# Side-chain replacements in a minibinder against RelE

The starting design is a helical minibinder of 70 residues, modelled against the addiction module toxin RelE from Thiotrichales.

Target sequence: MWQTVTETPTFSKIADKFLDEVTKEELIEYIANNPTAGDIIQGTGGCRKLRWKRAGTGKSSGIRTIYYFYNEQNPIYLLLAYPKSVIDNITDETKNILKQSVSKLKGGML

Starting binder: MDKEKAEKAIEEAEELLKEKPNEAFTFYVRLLELFNAETEEEWEEQKKLLEKSAEKYGPKYKEIVKRLFA

The predicted pose of the binder on its target:
Amino acid sequence: MWQTVTETPTFSKIADKFLDEVTKEELIEYIANNPTAGDIIQGTGGCRKLRWKRAGTGKSSGIRTIYYFYNEQNPIYLLLAYPKSVIDNITDETKNILKQSVSKLKGGML
Amino acid sequence: MDKEKAEKAIEEAEELLKEKPNEAFTFYVRLLELFNAETEEEWEEQKKLLEKSAEKYGPKYKEIVKRLFA
């Protein structure tokens, strides 16, 4: 059974800037079927980073997606996205933003 | 919230991504978190955090924040 994936409003705005709709749909489907595929990011309360490459471009498209997966009883939350060509690594301040977001999300989970 | 000021702040933050992308991206995320605040308490908290980030990152960011909250 695949997992429900929910976009946060911040993710939606960023994705509108950096992702085409087809790439976003493929990325969402992959995460829904592979919730633990992303690597845990230290300092974020358990967020995961998935490196995504687009088939048909020959090389990695270089999209990074940051999401939170707690368990099968809650939606997976898409939090941030960015192309590698723009951002090499997220800052410690961004990790703190993610940690705060996770704290708020967990307050609403069962 | 003034919609025109919010849109302009977003545009300016997106333009800064071309110069110093790591700090500009962090500032951009802060700006989006502010505009997505659901309560007055959350809005005030995000405003403080945005102002603190702008002070750390320098004059261009401080000018955006100043115009946004003017």
């Amino acid at each position: 059974m695949w997992q429900t994936v929910t976009e946060t409003p911040t993710f939606s705005k960023i994705a509108d800037k950096f992702l085409d709709e087809v790439t976003k749909e493929e990325l969402i489907e992959y995460i829904a079927n592979n919730p633990t595929a992303g690597d845990i990011i230290q300092g974020t309360g358990g967020c995961r980073k998935l490196r995504w490459k687009r088939a048909g471009t020959g090389k990695s498209s270089g999209i990074r997606t940051i999401y939170y997966f707690y368990n099968e009883q809650n939606p997976i939350y898409l939090l941030l996205a960015y192309p590698k060509s723009v951002i090499d690594n997220i800052t410690d301040e961004t990790k703190n933003i993610l940690k705060q977001s996770v704290s708020k999300l967990k307050g609403g989970m069962l | 919230m003034d919609k025109e000021k919010a849109e302009k702040a977003i545009e300016e933050a997106e333009e800064l991504l071309k110069e110093k992308p790591n700090e500009a991206f962090t500032f951009y995320v802060r700006l989006l978190e502010l505009f997505n605040a659901e309560t007055e308490e959350e809005w005030e908290e995000q405003k403080k955090l945005l102002e603190k980030s702008a002070e750390k990152y320098g004059p261009k960011y401080k000018e955006i924040v100043k115009r946004l909250f003017a």

Helix 2 of the binder makes most of the contacts. Its F25, V29 and L32 cover a largely hydrophobic surface formed by target I14, L80, Y82, I87 and I97, while E33 and N36 hydrogen-bond to target T10. Alongside, binder T26, R30, S53, K56 and Y57 gather around target E93. Binder E14 and E42 form salt bridges with target K17 and K104, respectively.

All structures, and all judgements of whether binding rises, falls or holds, are computed rather than measured. Each mutant is built on the best design so far, the working design, and compared with it.

## 1. R30→K and L32→N

R30→K with L32→N is predicted to weaken binding greatly. K30 keeps the salt bridge to target E93 and the packing on I97. N32, however, reaches only target T10, where leucine also covered K13 and I14. A polar amide probably suits that greasy patch poorly, though the lysine may share the blame.

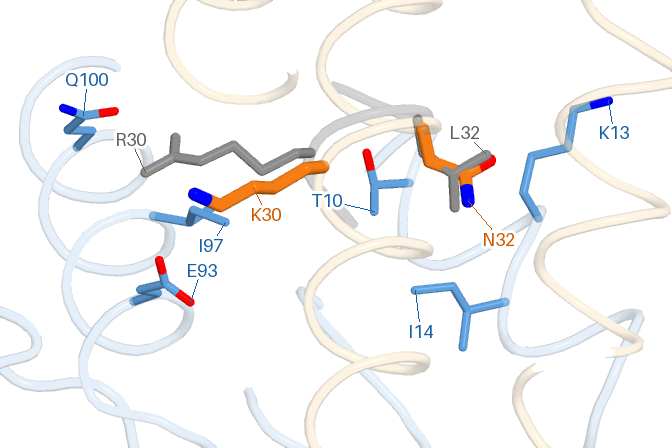
R30→K and L32→N near target T10, K13, I14, E93 and I97, with old side chains gray, new ones orange and target residues blue. Here and below, any dashes link polar atoms that lie close in one sampled model; some don't hold up in repeat predictions, and the text doesn't count them.

## 2. F25→M and Y57→K

For F25→M with Y57→K, the model expects binding to fall. Methionine keeps target I14 and I87 but loses Y82. In helix 3, K57 fails to replace the tyrosine's hydrogen bond to target E93, despite its complementary charge, and binder R30 stops packing there. New hydrogen bonds from binder N22 to target D88 apparently do not compensate.

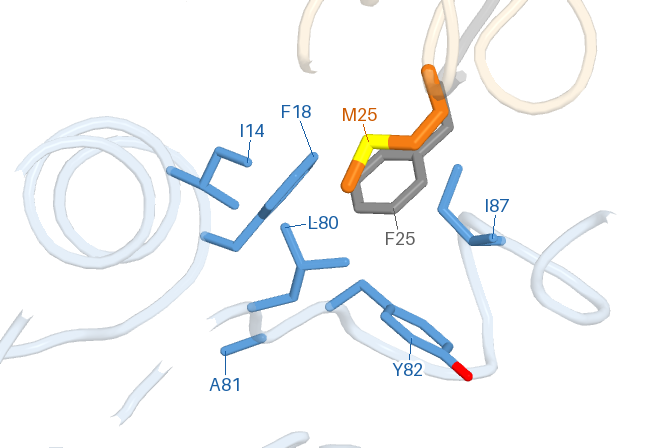
F25→M beside target I14, Y82 and I87.

## 3. F25→Y and E33→L

F25→Y with E33→L is expected to leave binding about as it is. Y25 still packs on target Y82 and I87, giving up I14 but gaining a hydrogen bond to the A81 backbone. L33 trades the hydrogen bond to target T10 for packing on I97. Gains and losses may cancel, and neither replacement is kept.

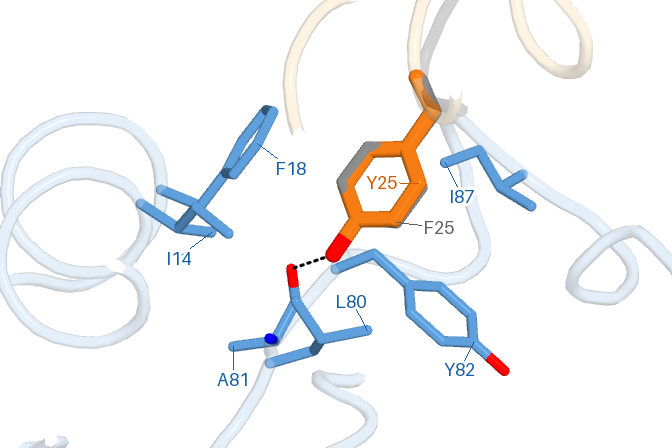
F25→Y beside target I14, A81, Y82 and I87.

## 4. P21→V and L32→F

On P21→V with L32→F, the computed verdict is a weaker binder. The loop proline rested on target V86, which valine only grazes. F32 keeps leucine's partners, but binder F25 moves from target I14 to V86. The larger ring may be crowding the patch, or the loop may miss its proline.

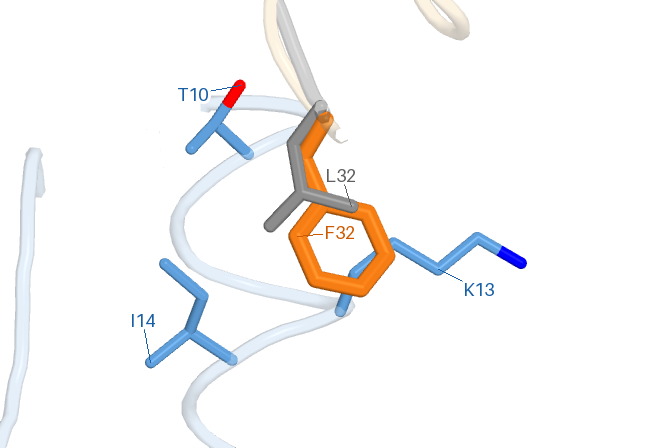
L32→F against target T10, K13 and I14.

## 5. R30→E and E33→W

R30→E with E33→W is predicted to weaken binding sharply. E30 loses the salt bridge and brings a negative charge near target E93. W33 leaves target T10 to lie on I97 and Q100. The whole binder shifts, breaking hydrogen bonds from its T26 to target T94 and its S53 to E93. Charge repulsion and added bulk are both plausible causes.

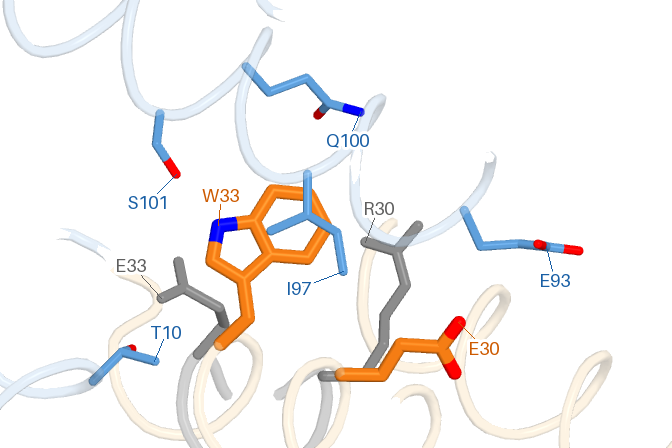
R30→E and E33→W near target T10, E93, I97 and Q100.

## 6. T26→Q and S53→Q

With T26→Q and S53→Q, the model expects binding to fall steeply. Threonine hydrogen-bonded to target T91 and T94, but glutamine keeps only the T91 bond. Q53 loses serine's bond to target E93, and binder R30 no longer packs on that glutamate. Short hydroxyl side chains seem to fit here better than long amides.

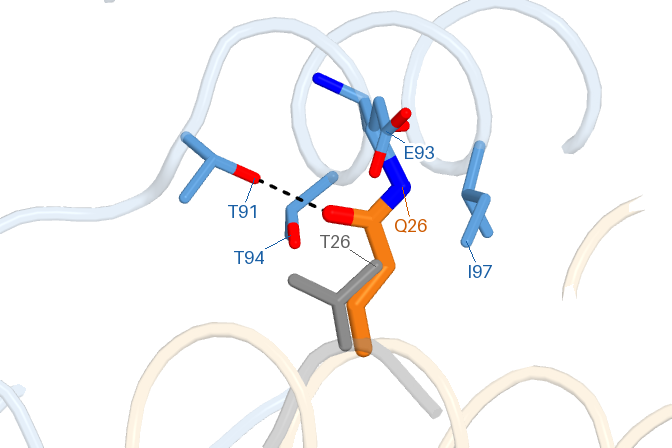
T26→Q beside target T91, E93 and T94.

## 7. P21→K and F25→Y

P21→K with F25→Y is expected to improve binding. Y25 again hydrogen-bonds to the backbone of target A81 while packing on Y82 and I87. K21 only brushes target V86 and I87, and binder N22 settles onto target T91. The new hydrogen bond is an attractive explanation, but mutant 3 had it without a net gain, so the partner replacement matters. Both changes enter the working design.

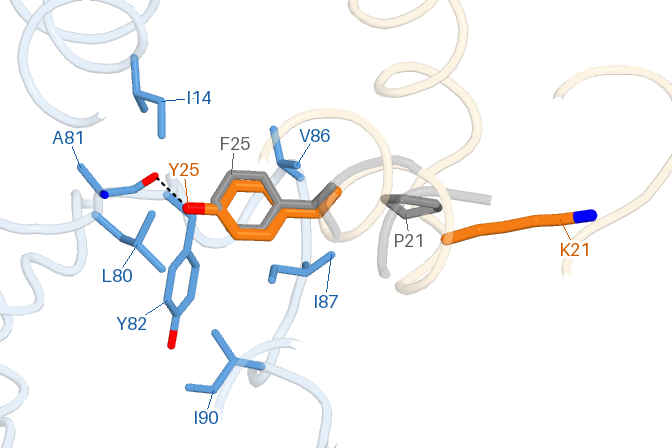
P21→K and F25→Y near target A81, Y82, V86 and I87.

## 8. A6→V and N22→A

The computed verdict on A6→V with N22→A is a stronger binder. Position 6, in helix 1, has no lasting target contact before or after. A22 only skims target I87, N89 and T91, where asparagine packed on T91, and binder F35 now meets target K13. These contacts hardly explain the gain, though alanine may favor the start of helix 2. Both replacements are carried forward.

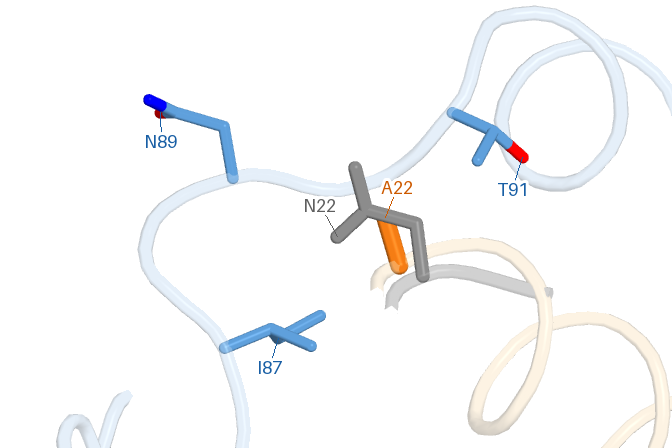
N22→A beside target I87, N89 and T91.

## 9. L32→R and Y57→L

L32→R with Y57→L is predicted to weaken binding severely. Arginine abandons target T10 and I14, touching only the like-charged K13, which binder F35 now leaves. L57 has no hydroxyl to offer target E93, and binder S53 loses its bond there too. Both the hydrophobic patch and the polar cluster are disturbed.

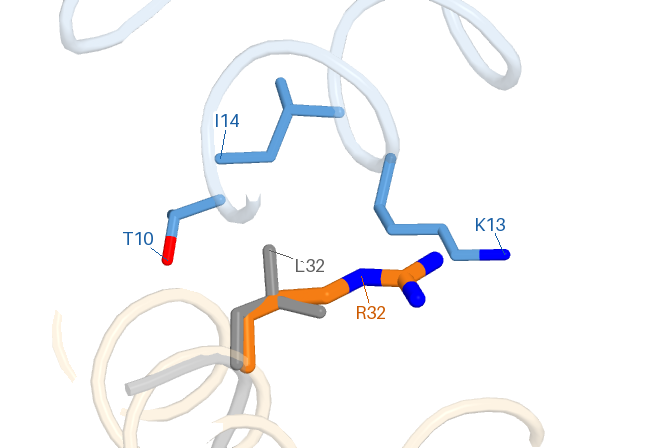
L32→R near target T10, K13 and I14.

## 10. E14→D and L32→R

For E14→D with L32→R, the model expects a drop in binding. The shorter D14 keeps the salt bridge to target K17 but no longer packs against it. R32 again touches only target K13, and binder L17, F35 and N36 lose their packing on target V86, K13 and P9, respectively. The milder decline than in mutant 9 suggests that losing Y57 costs more than shortening E14.

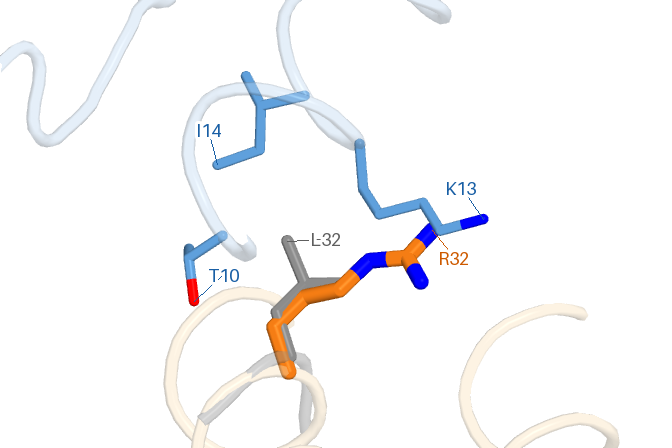
L32→R beside target T10, K13 and I14.

## 11. Y28→L and R30→A

Y28→L with R30→A is expected to weaken binding greatly. Y28 lay lightly against target K13, I14, K17 and F18, and leucine loses touch with them. A30 gives up the salt bridge to target E93 and most of the contact with I97, and binder S53 releases E93. The arginine looks the larger loss, although it is not changed alone.

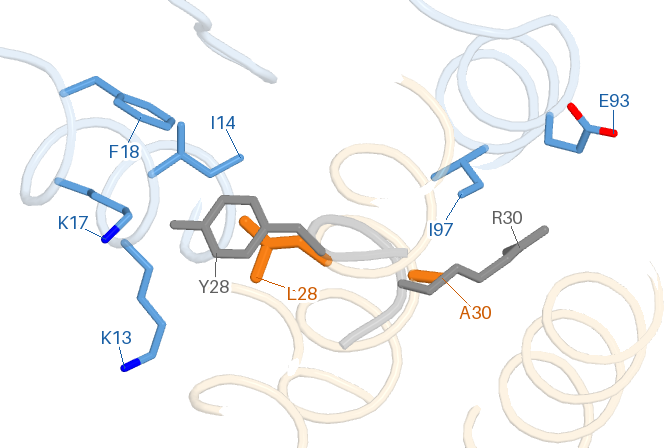
Y28→L and R30→A near target K13, I14, K17, F18, E93 and I97.

## 12. F35→L and N36→Q

For F35→L with N36→Q, the computed verdict is a roughly equivalent binder. Leucine takes over the packing on target K13. Q36 stays on target P9 but loses the hydrogen bond to T10, while binder E7 gains a salt bridge to K13. This end of helix 2 appears fairly forgiving. The working design is unchanged.

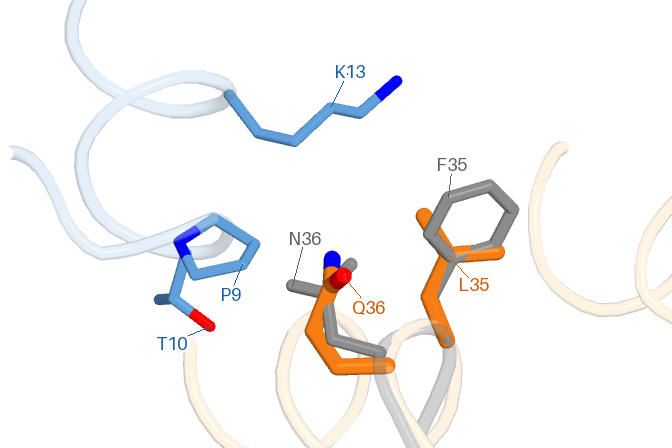
F35→L and N36→Q beside target P9, T10 and K13.

## 13. A22→S and F35→L

A22→S with F35→L is predicted to leave binding essentially unchanged. Serine adds a hydrogen bond to the backbone of target N89. L35 now only grazes target K13, which again pairs with binder E7. Extra polar contacts may gain little when they displace bonds to water, and neither replacement is adopted.

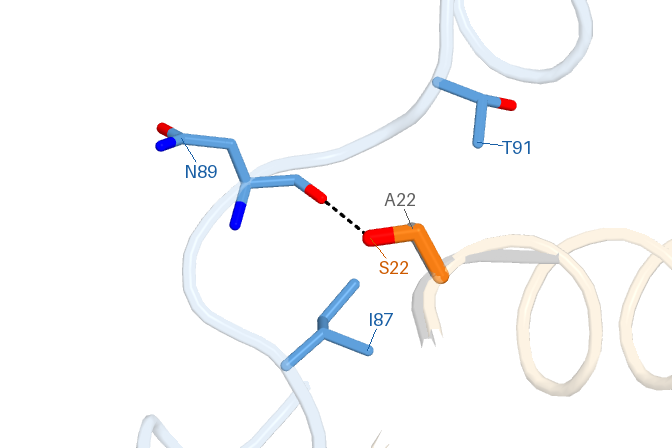
A22→S beside target I87, N89 and T91.

## 14. L32→M and F35→Q

For L32→M with F35→Q, the model expects binding to decline. M32 still packs on target T10, K13 and I14, and Q35 on K13, so the contacts do not explain the result. Both side chains are more flexible than those they replace and may cost more to hold in place.

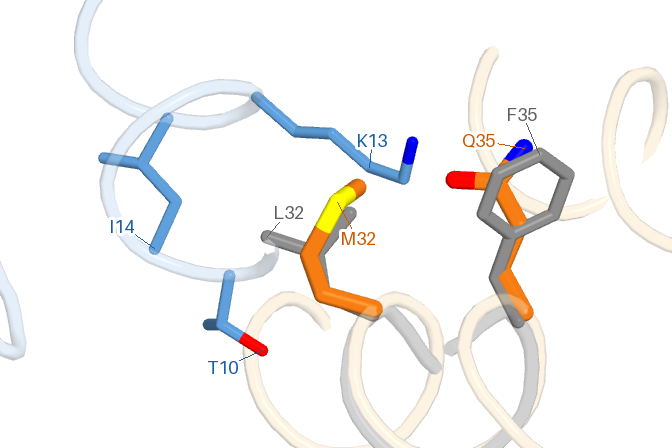
L32→M and F35→Q against target T10, K13 and I14.

## 15. K21→R and L32→V

K21→R with L32→V is expected to leave binding much as it is. Arginine, like lysine, only brushes target V86 and I87. Valine keeps target T10, K13 and I14, and the bridge from binder E7 to K13 reappears. Set beside the other replacements at position 32, this suggests a preference for a compact, branched aliphatic side chain. The working design stays the same.

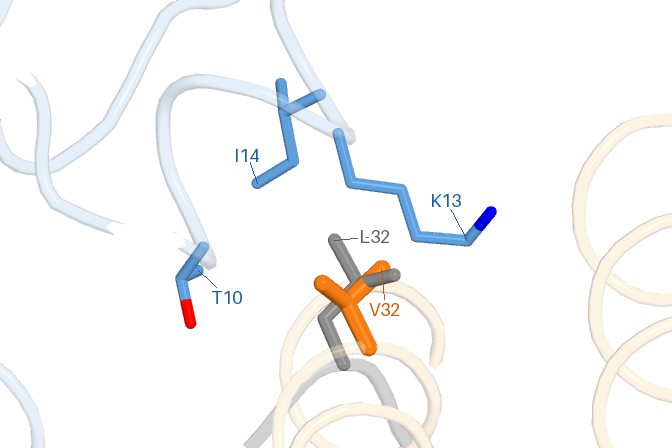
L32→V against target T10, K13 and I14.

## 16. Y25→R and F35→I

The computed verdict on Y25→R with F35→I is a far weaker binder. The model cannot place this mutant reliably, so its contacts are unknown. Arginine would put a charge where tyrosine packed on target Y82 and I87 and bonded to A81. That seems more disruptive than isoleucine beside target K13, but the two effects cannot be separated.

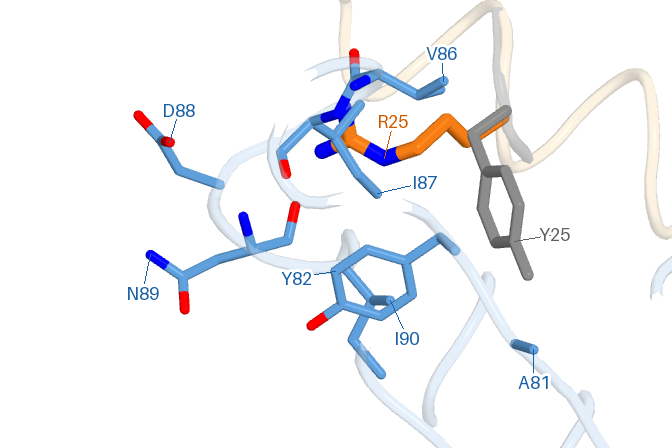
Y25→R, with the mutant laid onto the earlier design's pose, near target A81, Y82 and I87.

## 17. K20→T and S53→Y

K20→T with S53→Y is predicted to weaken binding. In the loop, threonine skims target S85 and V86 much as lysine did. Y53 packs on target E93 instead of hydrogen-bonding to it, and binder R30 loses both its packing and its salt bridge there. The bulky ring probably crowds the arginine away.

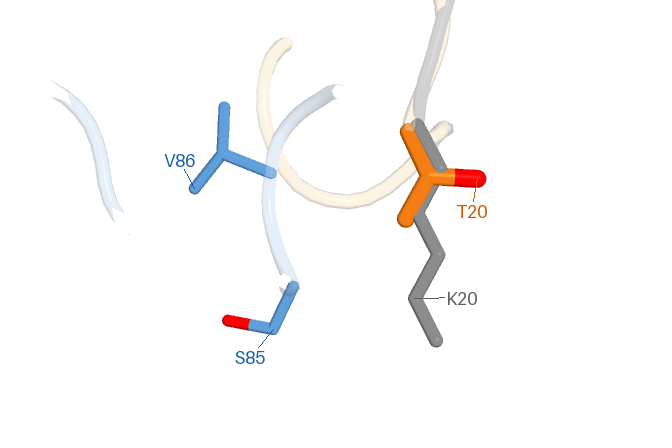
K20→T beside target S85 and V86.

## 18. E14→D and L17→V

With E14→D and L17→V, the model expects binding to fall. D14 again keeps the salt bridge to target K17 without the packing. Binder L17 rested on target V86, whereas valine only just reaches V86 and F18. Binder Y28 gains packing on target K17, but helix 1 seems to need its longer side chains.

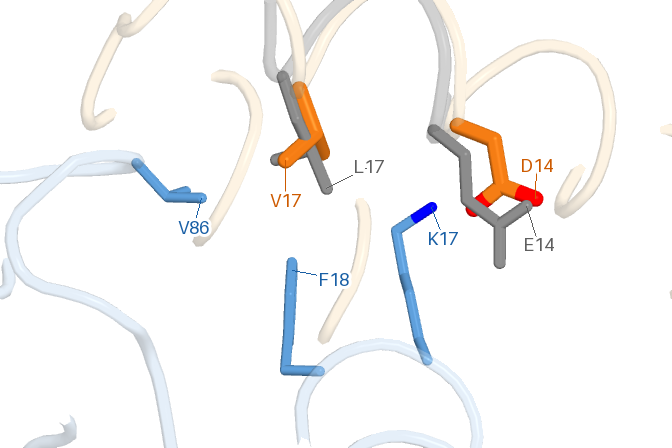
E14→D and L17→V near target K17, F18 and V86.

## What RelE wants from a binder

The best design overall is mutant 8, carrying A6→V, P21→K, N22→A and F25→Y. It is predicted to bind far better than the start, with a confidently modelled interface.

Final binder: MDKEKVEKAIEEAEELLKEKKAEAYTFYVRLLELFNAETEEEWEEQKKLLEKSAEKYGPKYKEIVKRLFA

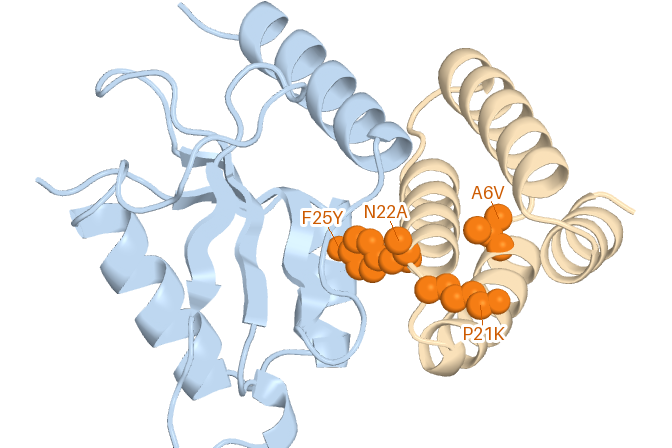
The final complex, with the target pale blue, the binder pale orange and side chains that differ from the start as orange spheres.

Because replacements come in pairs, preferences at single positions are inferences. The predictions favor a hydrophobic face on helix 2. That means an aromatic ring at 25 against target Y82 and I87, with tyrosine also reaching the A81 backbone, and leucine or valine at 32 over target T10, K13 and I14. Binder V29, never varied, covers target L80 and I97.

They also favor an intact cluster around target E93: arginine at 30, short hydroxyl side chains at 26 and 53, and tyrosine at 57, alongside the unvaried K56. On helix 1, glutamate at 14 and leucine at 17 supply the reach to target K17 and V86. Binder positions 21, 22, 33, 35 and 36 tolerate some substitution.

The changes to avoid, on these predictions, are a charge at 25, a polar or bulky side chain at 32, loss of the arginine at 30, and larger residues at 26 or 53 that disturb the cluster around target E93.